Researcher: Our target is a carboxymuconolactone decarboxylase-like domain-containing protein. The site spans several helices and a loop near its N-terminus, and the binder is a nanobody, numbered sequentially rather than by an antibody scheme.

Target sequence: MSREKTELPKTFVAFSDRFPELQDAHQQLGKVLADAGPLDEKSRALVKLGVCVGAGRESALKSHIRRSLELGITRKEIEHALVLGMNSIGFPATVAAWQWAQEALSKE

Starting nanobody: QWQLVESGGGLVQAGGSLRLSCTASGFTLSFYYMAWYRQTAGNEREWVAFISDEGTTNYAKSVKGRFTISRDNAKNTVYLQMNSLKPEDTAVYYCATLVRIPWDGDDYYYWGQGTPVTVSS

Here is the predicted structure of the unmutated complex.
Amino acid sequence: MSREKTELPKTFVAFSDRFPELQDAHQQLGKVLADAGPLDEKSRALVKLGVCVGAGRESALKSHIRRSLELGITRKEIEHALVLGMNSIGFPATVAAWQWAQEALSKE
Amino acid sequence: QWQLVESGGGLVQAGGSLRLSCTASGFTLSFYYMAWYRQTAGNEREWVAFISDEGTTNYAKSVKGRFTISRDNAKNTVYLQMNSLKPEDTAVYYCATLVRIPWDGDDYYYWGQGTPVTVSS
């Protein structure tokens, strides 16, 4: 499947049209979270990858991997973040996340 | 209604400079990652430059050191300063907003209509 699309998904548009204040509030929450502490943008991106692995969120993980690559985070750094939590979440969950990650990494 | 409008393209001699602008309406540009892409006839769009919502930039190898992406949030506008232009830089240039939808495994781009740049030798 193409990794890039020329139009926004209908669900995203419908939700944003129906609840514009929630969409705005969600964007503002992101800015507040980024400013809440001293971690730089790349460090925060790597933390988010670990959160996605632990939560088992395939589509969120893939999206954050692509964003990490755009920020200049290397494949080696991404793969390190993916496996770093194995002793907390277990081997099977880590391998599952690693497999999802290979799909995103193979496309760029 | 979201809209992105590019401007500033034109004809320029090799070694010259151009500044492209991309103005957003219908949304706040500062919430989003922005990028410039370019396209030659018969080819897919090629990534050129990227700026995060926090101002982190990244560039394609072919333009690094010559092109600079920047943003003016008060004007809801992103720029591409193109210096030391080469004939190989001839293309239609598009700005794009990168929209992340965290429940979807795909990346989505909202595109402008493009501004042509021709670099003569």

Modeller: The structures and outcomes alike are model predictions, and none has been tested experimentally.

Researcher: What is the expected affinity change for R100D, in CDR3?

Modeller: None to speak of, so we keep the starting design. Binder Arg100 hydrogen-bonds to target Ser63 and lies against His64 and Arg67, while aspartate keeps only the Arg67 contact. Relieving the repulsion between two arginines may offset the lost contacts.

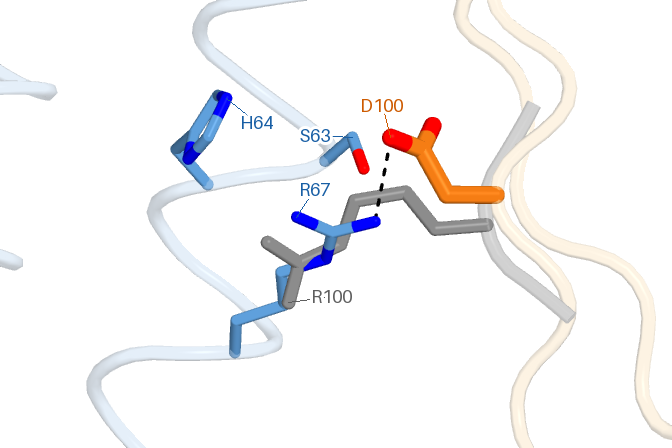
R100D beside target Ser63, His64 and Arg67, with the old side chain gray, the new one orange and target residues blue. In every panel, a dashed line is a polar contact in that particular model; a bond that most other predictions lack is treated as absent in the text.

Researcher: Does P102F+W103R, also in CDR3, cost us any binding?

Modeller: No, predicted binding improves, making this the best design so far. Phe102 grazes target His26, where proline had no lasting contact, and Arg103 gives up tryptophan's contact with target Thr11. Framework Trp2 also gains target Val13 and Ser16. This step alone cannot separate the two substitutions.

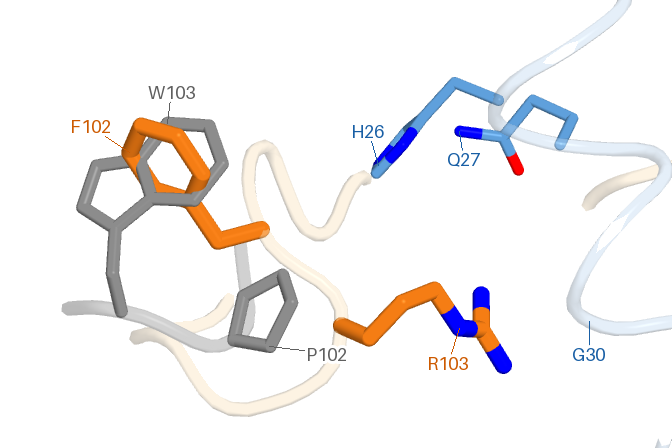
P102F+W103R near target His26, Gln27 and Gly30, with the old binder laid onto the new pose.

Researcher: Is binding enhanced by S52H, in CDR2?

Modeller: No, it is predicted to be greatly diminished. Binder Ser52 hydrogen-bonds to target Glu41. A ring may not fit where that small hydroxyl sits, but the variant cannot be placed reliably, so its contacts are unknown.

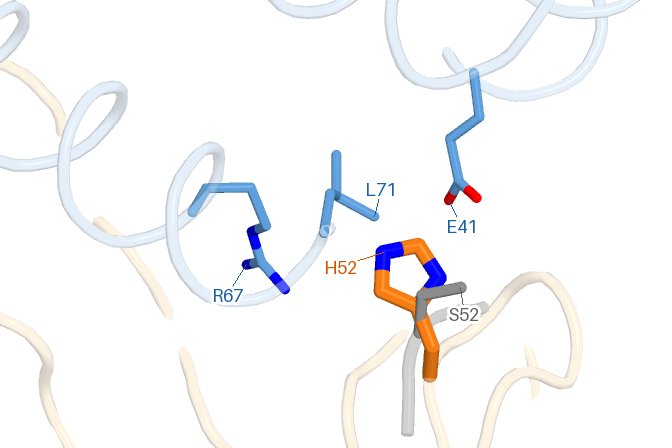
S52H with target Glu41, Arg67 and Leu71.

Researcher: Does S52I do anything to binding at all?

Modeller: Yes, it weakens predicted binding, so serine stays. The pose is again uncertain. Isoleucine cannot hydrogen-bond to target Glu41 through its side chain, and both replacements are bulkier than serine, suggesting a need for something small and polar.

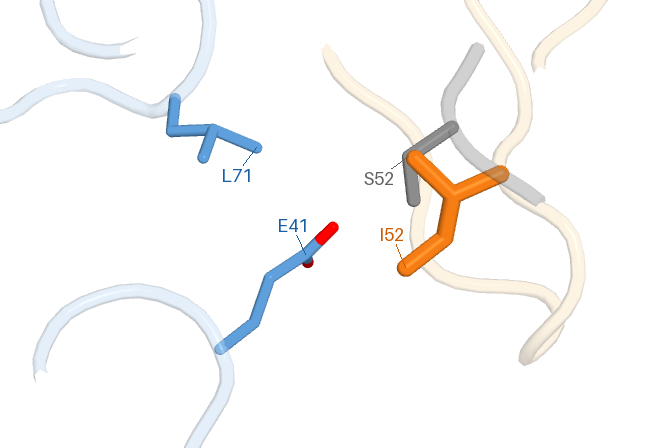
S52I with target Glu41 and Leu71.

Researcher: What affinity change is expected for Y109D, in CDR3?

Modeller: A decrease. Binder Tyr109 rests against target Lys5, hydrogen-bonds to Arg3 and pairs its backbone with those of Thr6 and Leu8. Aspartate trades these for a salt bridge to target Arg66, apparently poor compensation for releasing the N-terminal loop.

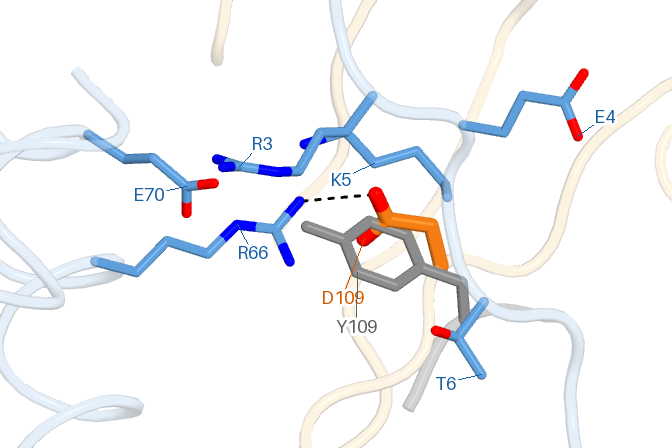
Y109D with target Arg3, Lys5, Thr6 and Arg66.

Researcher: Does L98F, near the start of CDR3, cost us anything?

Modeller: No, it gains predicted binding and is carried forward. Both side chains lie against target Arg67, but a flat aromatic ring may suit arginine's charged group better. Binder Arg100 also gains a hydrogen bond to target Ser63, and binder Asp106 a salt bridge to target Arg66.

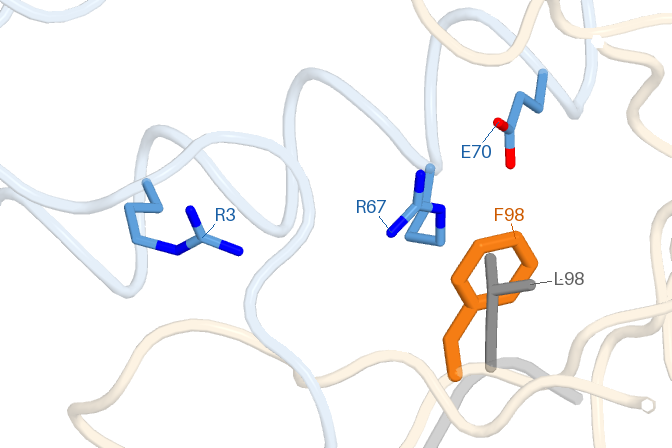
L98F with target Arg3, Arg67 and Glu70.

Researcher: Is binding enhanced by D106S, in the same loop?

Modeller: No, it is diminished in the prediction. Binder Asp106 contacts target Ser59 and pairs with Arg66, whereas serine only brushes target Ser59, Ala60 and Ser63. Losing the charge pair is the likely cost.

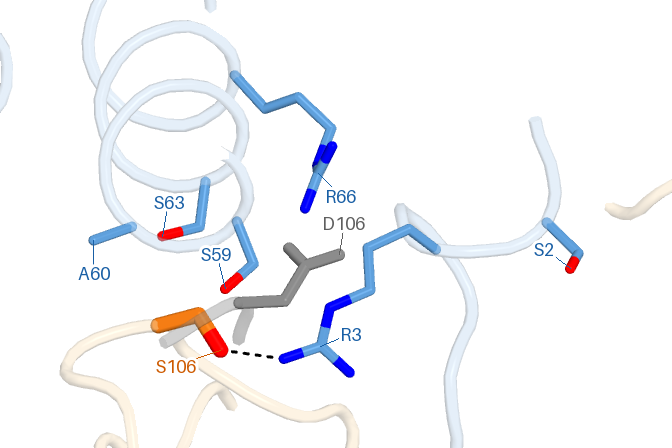
D106S with target Ser59, Ala60, Ser63 and Arg66.

Researcher: Does restoring proline with F102P do anything?

Modeller: Yes, it sharply weakens computed binding, so Phe102 stays. Neither residue holds a steady contact with the target here, so direct contacts do not explain it. Binder Asp106 loses its salt bridge to target Arg66, which could reflect a change in loop shape.

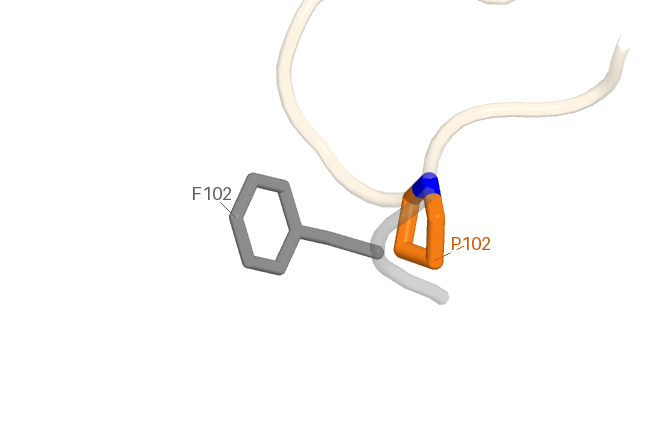
F102P, with no target residue close enough to be drawn.

Researcher: What is the expected affinity change for R103W, which restores tryptophan?

Modeller: An increase, and this becomes the best design so far. Binder Arg103 only skims target Arg57, another positive residue, while tryptophan settles against target Ala55. An uncharged ring probably suits that small nonpolar side chain and its positive neighbour better.

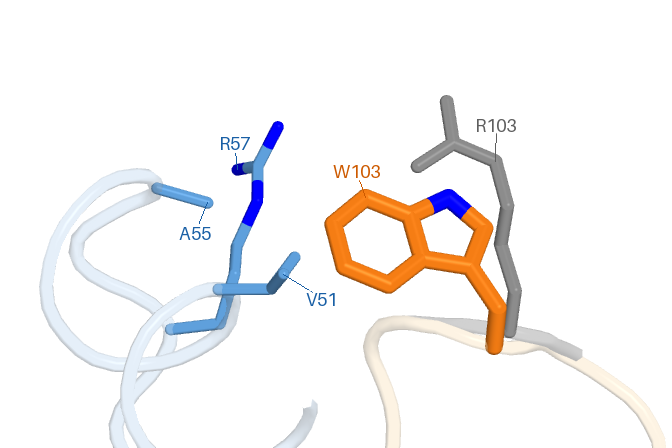
R103W with target Val51, Ala55 and Arg57.

Researcher: Does Y110E, at the end of CDR3, cost us binding?

Modeller: Yes, a large loss is predicted. Binder Tyr110 leans on target Leu8, which glutamate hardly reaches, and a charge is probably a poor partner for leucine. Binder Gln1 and Trp2 also lose contacts with target Val13, Ser16 and Asp17.

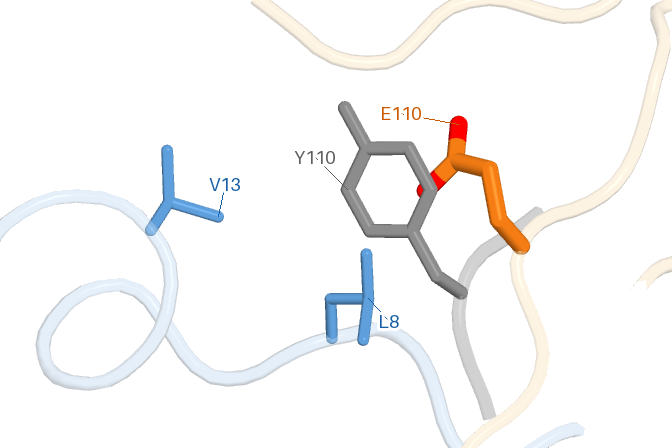
Y110E with target Leu8 and Val13.

Researcher: Is binding enhanced by the CDR3 pair W103N+Y108H?

Modeller: No, modelled binding is much diminished. Asn103 gives up target Ala55 and just grazes Ser59. Binder Tyr108 lies along the target loop from Thr6 to Pro9, but histidine keeps only Pro9. Both substitutions shrink the contact surface, so either could be responsible.

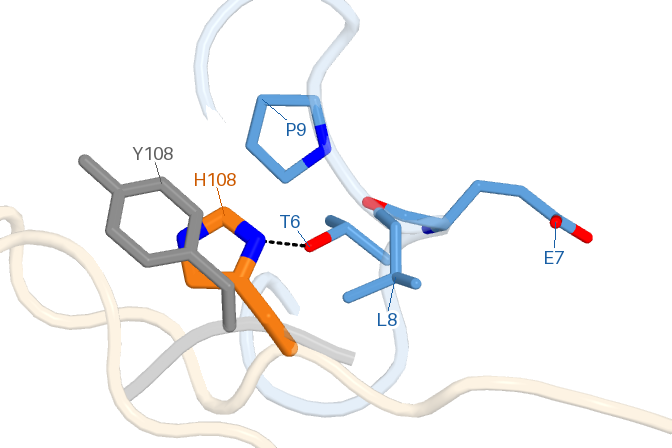
Y108H with target Thr6, Glu7, Leu8 and Pro9.

Researcher: Does Y33D+R100W, spanning CDR1 and CDR3, do anything to binding?

Modeller: Yes, it is predicted to weaken it greatly. Asp33 replaces tyrosine's packing against target Arg67 with a salt bridge. Trp100 still contacts target His64 but loses the hydrogen bond to Ser63. The new charge pair seems unable to make up for these losses, though neither substitution is isolated.

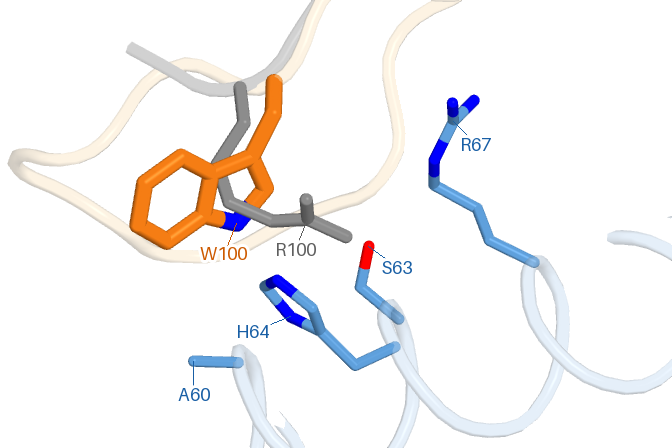
R100W with target Ala60, Ser63, His64 and Arg67.

Researcher: What affinity change is expected for F102P now that binder Trp103 is back?

Modeller: A decrease. Proline actually contacts target Phe12 and His26, while phenylalanine has no steady partner, but binder Gln1 and Trp2 lose contacts along the target helix from Phe12 to Asp17. Phe102 is thus favored beside either neighbour, perhaps through loop conformation, and probably accounts for the gain from P102F+W103R.

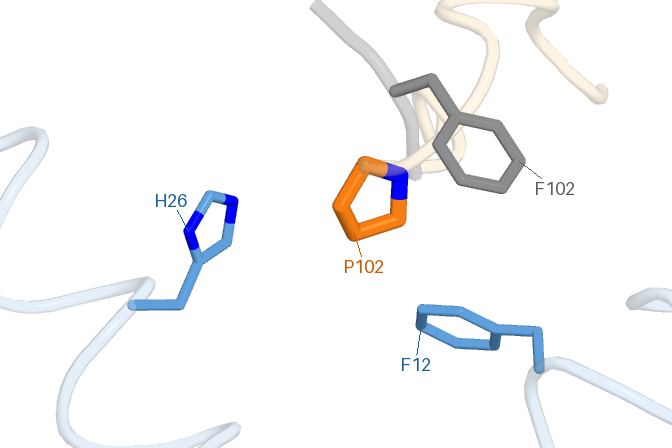
F102P with target Phe12 and His26.

Researcher: Does T28M, in CDR1, cost us anything?

Modeller: No, predicted binding holds about level, and the best design so far keeps threonine. Binder Thr28 only brushes target Asp24, and methionine finds no lasting contact, so this position seems peripheral.

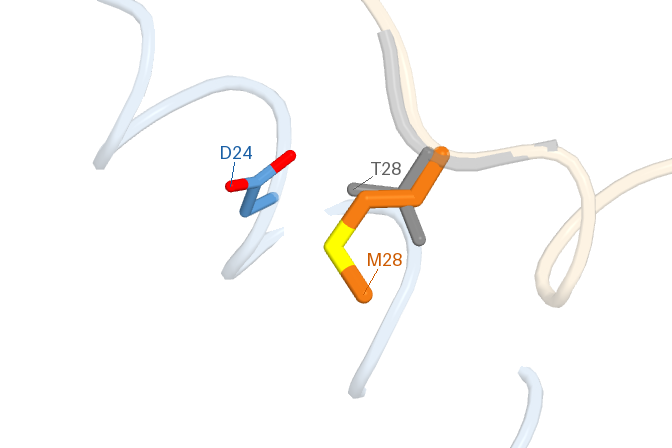
T28M with target Asp24.

Researcher: Is binding enhanced by N58D, in CDR2?

Modeller: No, it is predicted to fall steeply. Binder Asn58 hydrogen-bonds to the backbone of target Leu69 and Glu70, which aspartate scarcely touches. Despite its similar shape, aspartate cannot donate a hydrogen bond to a backbone carbonyl, and its charge probably repels Glu70.

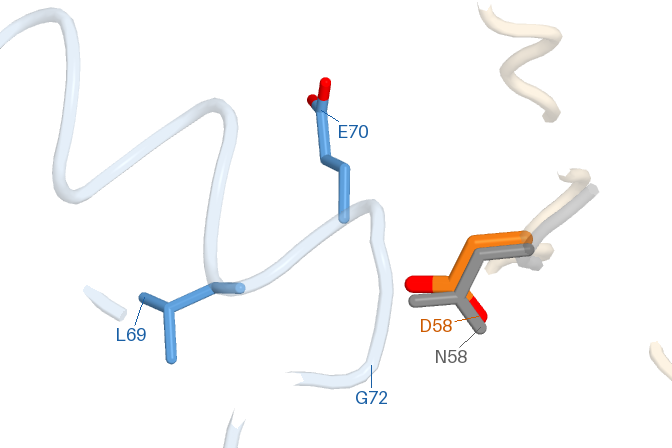
N58D with target Leu69, Glu70 and Gly72.

Researcher: Does F98R+R100P, in CDR3, do anything at all?

Modeller: Yes, it greatly weakens computed binding, and the pose shifts. Arg98 exchanges the ring's contact with target Arg67 for a salt bridge to Glu70, but also approaches the positive Arg66. Pro100 loses arginine's hydrogen bond to target Ser63 and its contact with His64. Charge repulsion and a constrained backbone could both contribute.

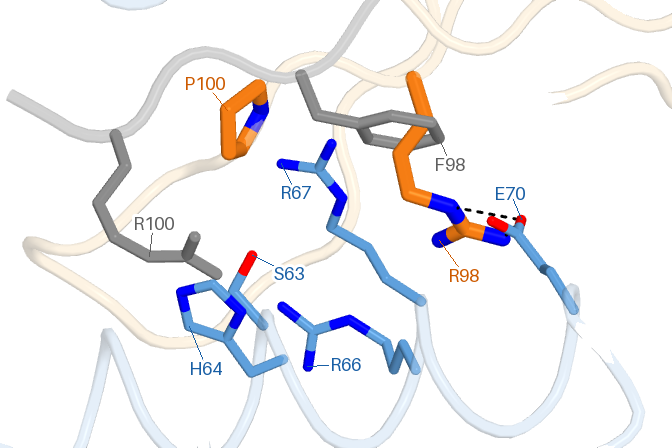
F98R+R100P with target Ser63, His64, Arg66, Arg67 and Glu70.

Researcher: What is the expected affinity change for E54Y, in CDR2?

Modeller: A large decrease. Binder Glu54 forms a salt bridge with target Arg44, despite sitting near the negative Glu41. Tyrosine hydrogen-bonds to target Asp35 instead. The salt bridge appears to be worth more than the new bond and the relief from repulsion together.

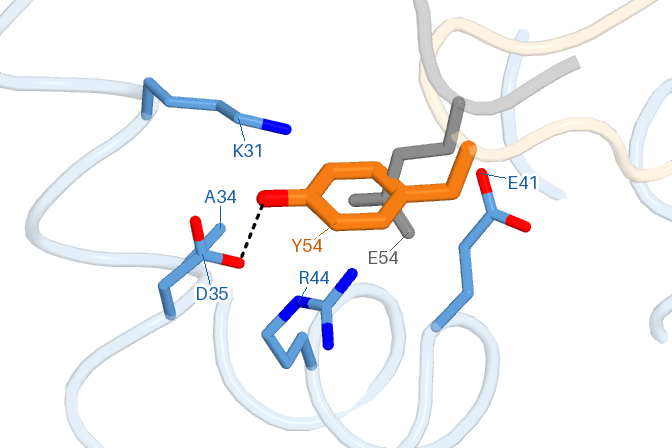
E54Y with target Asp35, Glu41 and Arg44.

Researcher: Does Y32S+R100Q, in CDR1 and CDR3, cost us binding?

Modeller: Yes, the predicted loss is large. Binder Tyr32 hydrogen-bonds to target Gln23 and rests on Gln27, while the shorter serine holds neither. Gln100 loses the bond to target Ser63 and only skims His64. The earlier tolerance of aspartate at binder position 100 points toward Y32S as the cause, but no variant isolates it.

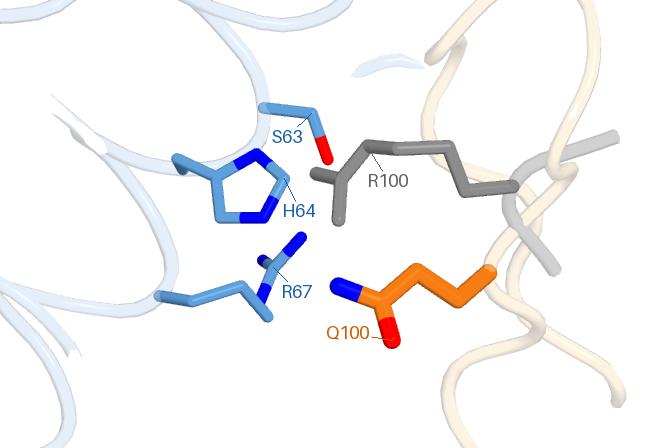
R100Q with target Ser63, His64 and Arg67.

Researcher: Which design comes out best overall?

Modeller: The one carrying L98F+P102F, with the original Trp103 restored. Its predicted binding is far better than that of the starting nanobody, although confidence in the modelled interface is only moderate.

Its sequence is: QWQLVESGGGLVQAGGSLRLSCTASGFTLSFYYMAWYRQTAGNEREWVAFISDEGTTNYAKSVKGRFTISRDNAKNTVYLQMNSLKPEDTAVYYCATFVRIFWDGDDYYYWGQGTPVTVSS

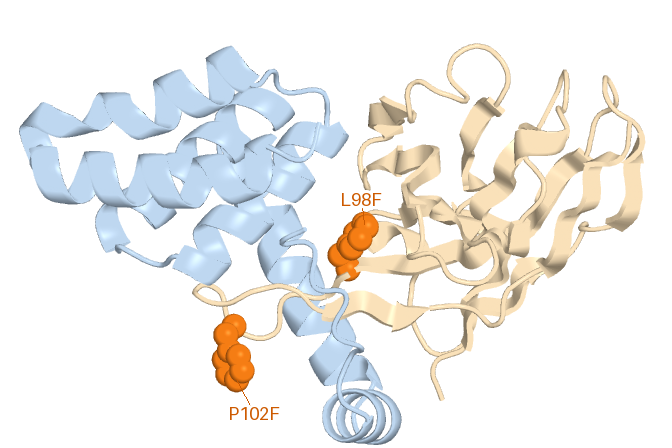
The whole final complex, with the target pale blue, the binder pale orange and the side chains that differ from the start as orange spheres.

Researcher: So what does this target want from a binder?

Modeller: The predictions favor aromatic side chains in CDR3: Tyr108, Tyr109 and Tyr110 along the target's N-terminal loop, Phe98 against target Arg67, and Trp103 against target Ala55. Phenylalanine also beats proline at binder position 102, apparently indirectly. In CDR1, Tyr32 and Tyr33 look worth keeping, though the evidence for them, as for Tyr108, comes from paired substitutions.

They also favor closely matched polar groups: a small hydroxyl at binder position 52 for target Glu41, an amide at 58 for the backbone of target Leu69 and Glu70, and acids at 54 and 106 for target Arg44 and Arg66. There is some latitude at binder position 28, which accepts methionine, and at 100, which accepts aspartate in the starting design.

They disfavor bulk at binder position 52, a negative charge at 58, 109 or 110, and arginine in place of tryptophan at 103. A new salt bridge is no assurance of a gain, since every variant that trades an aromatic contact for one is predicted to bind less well.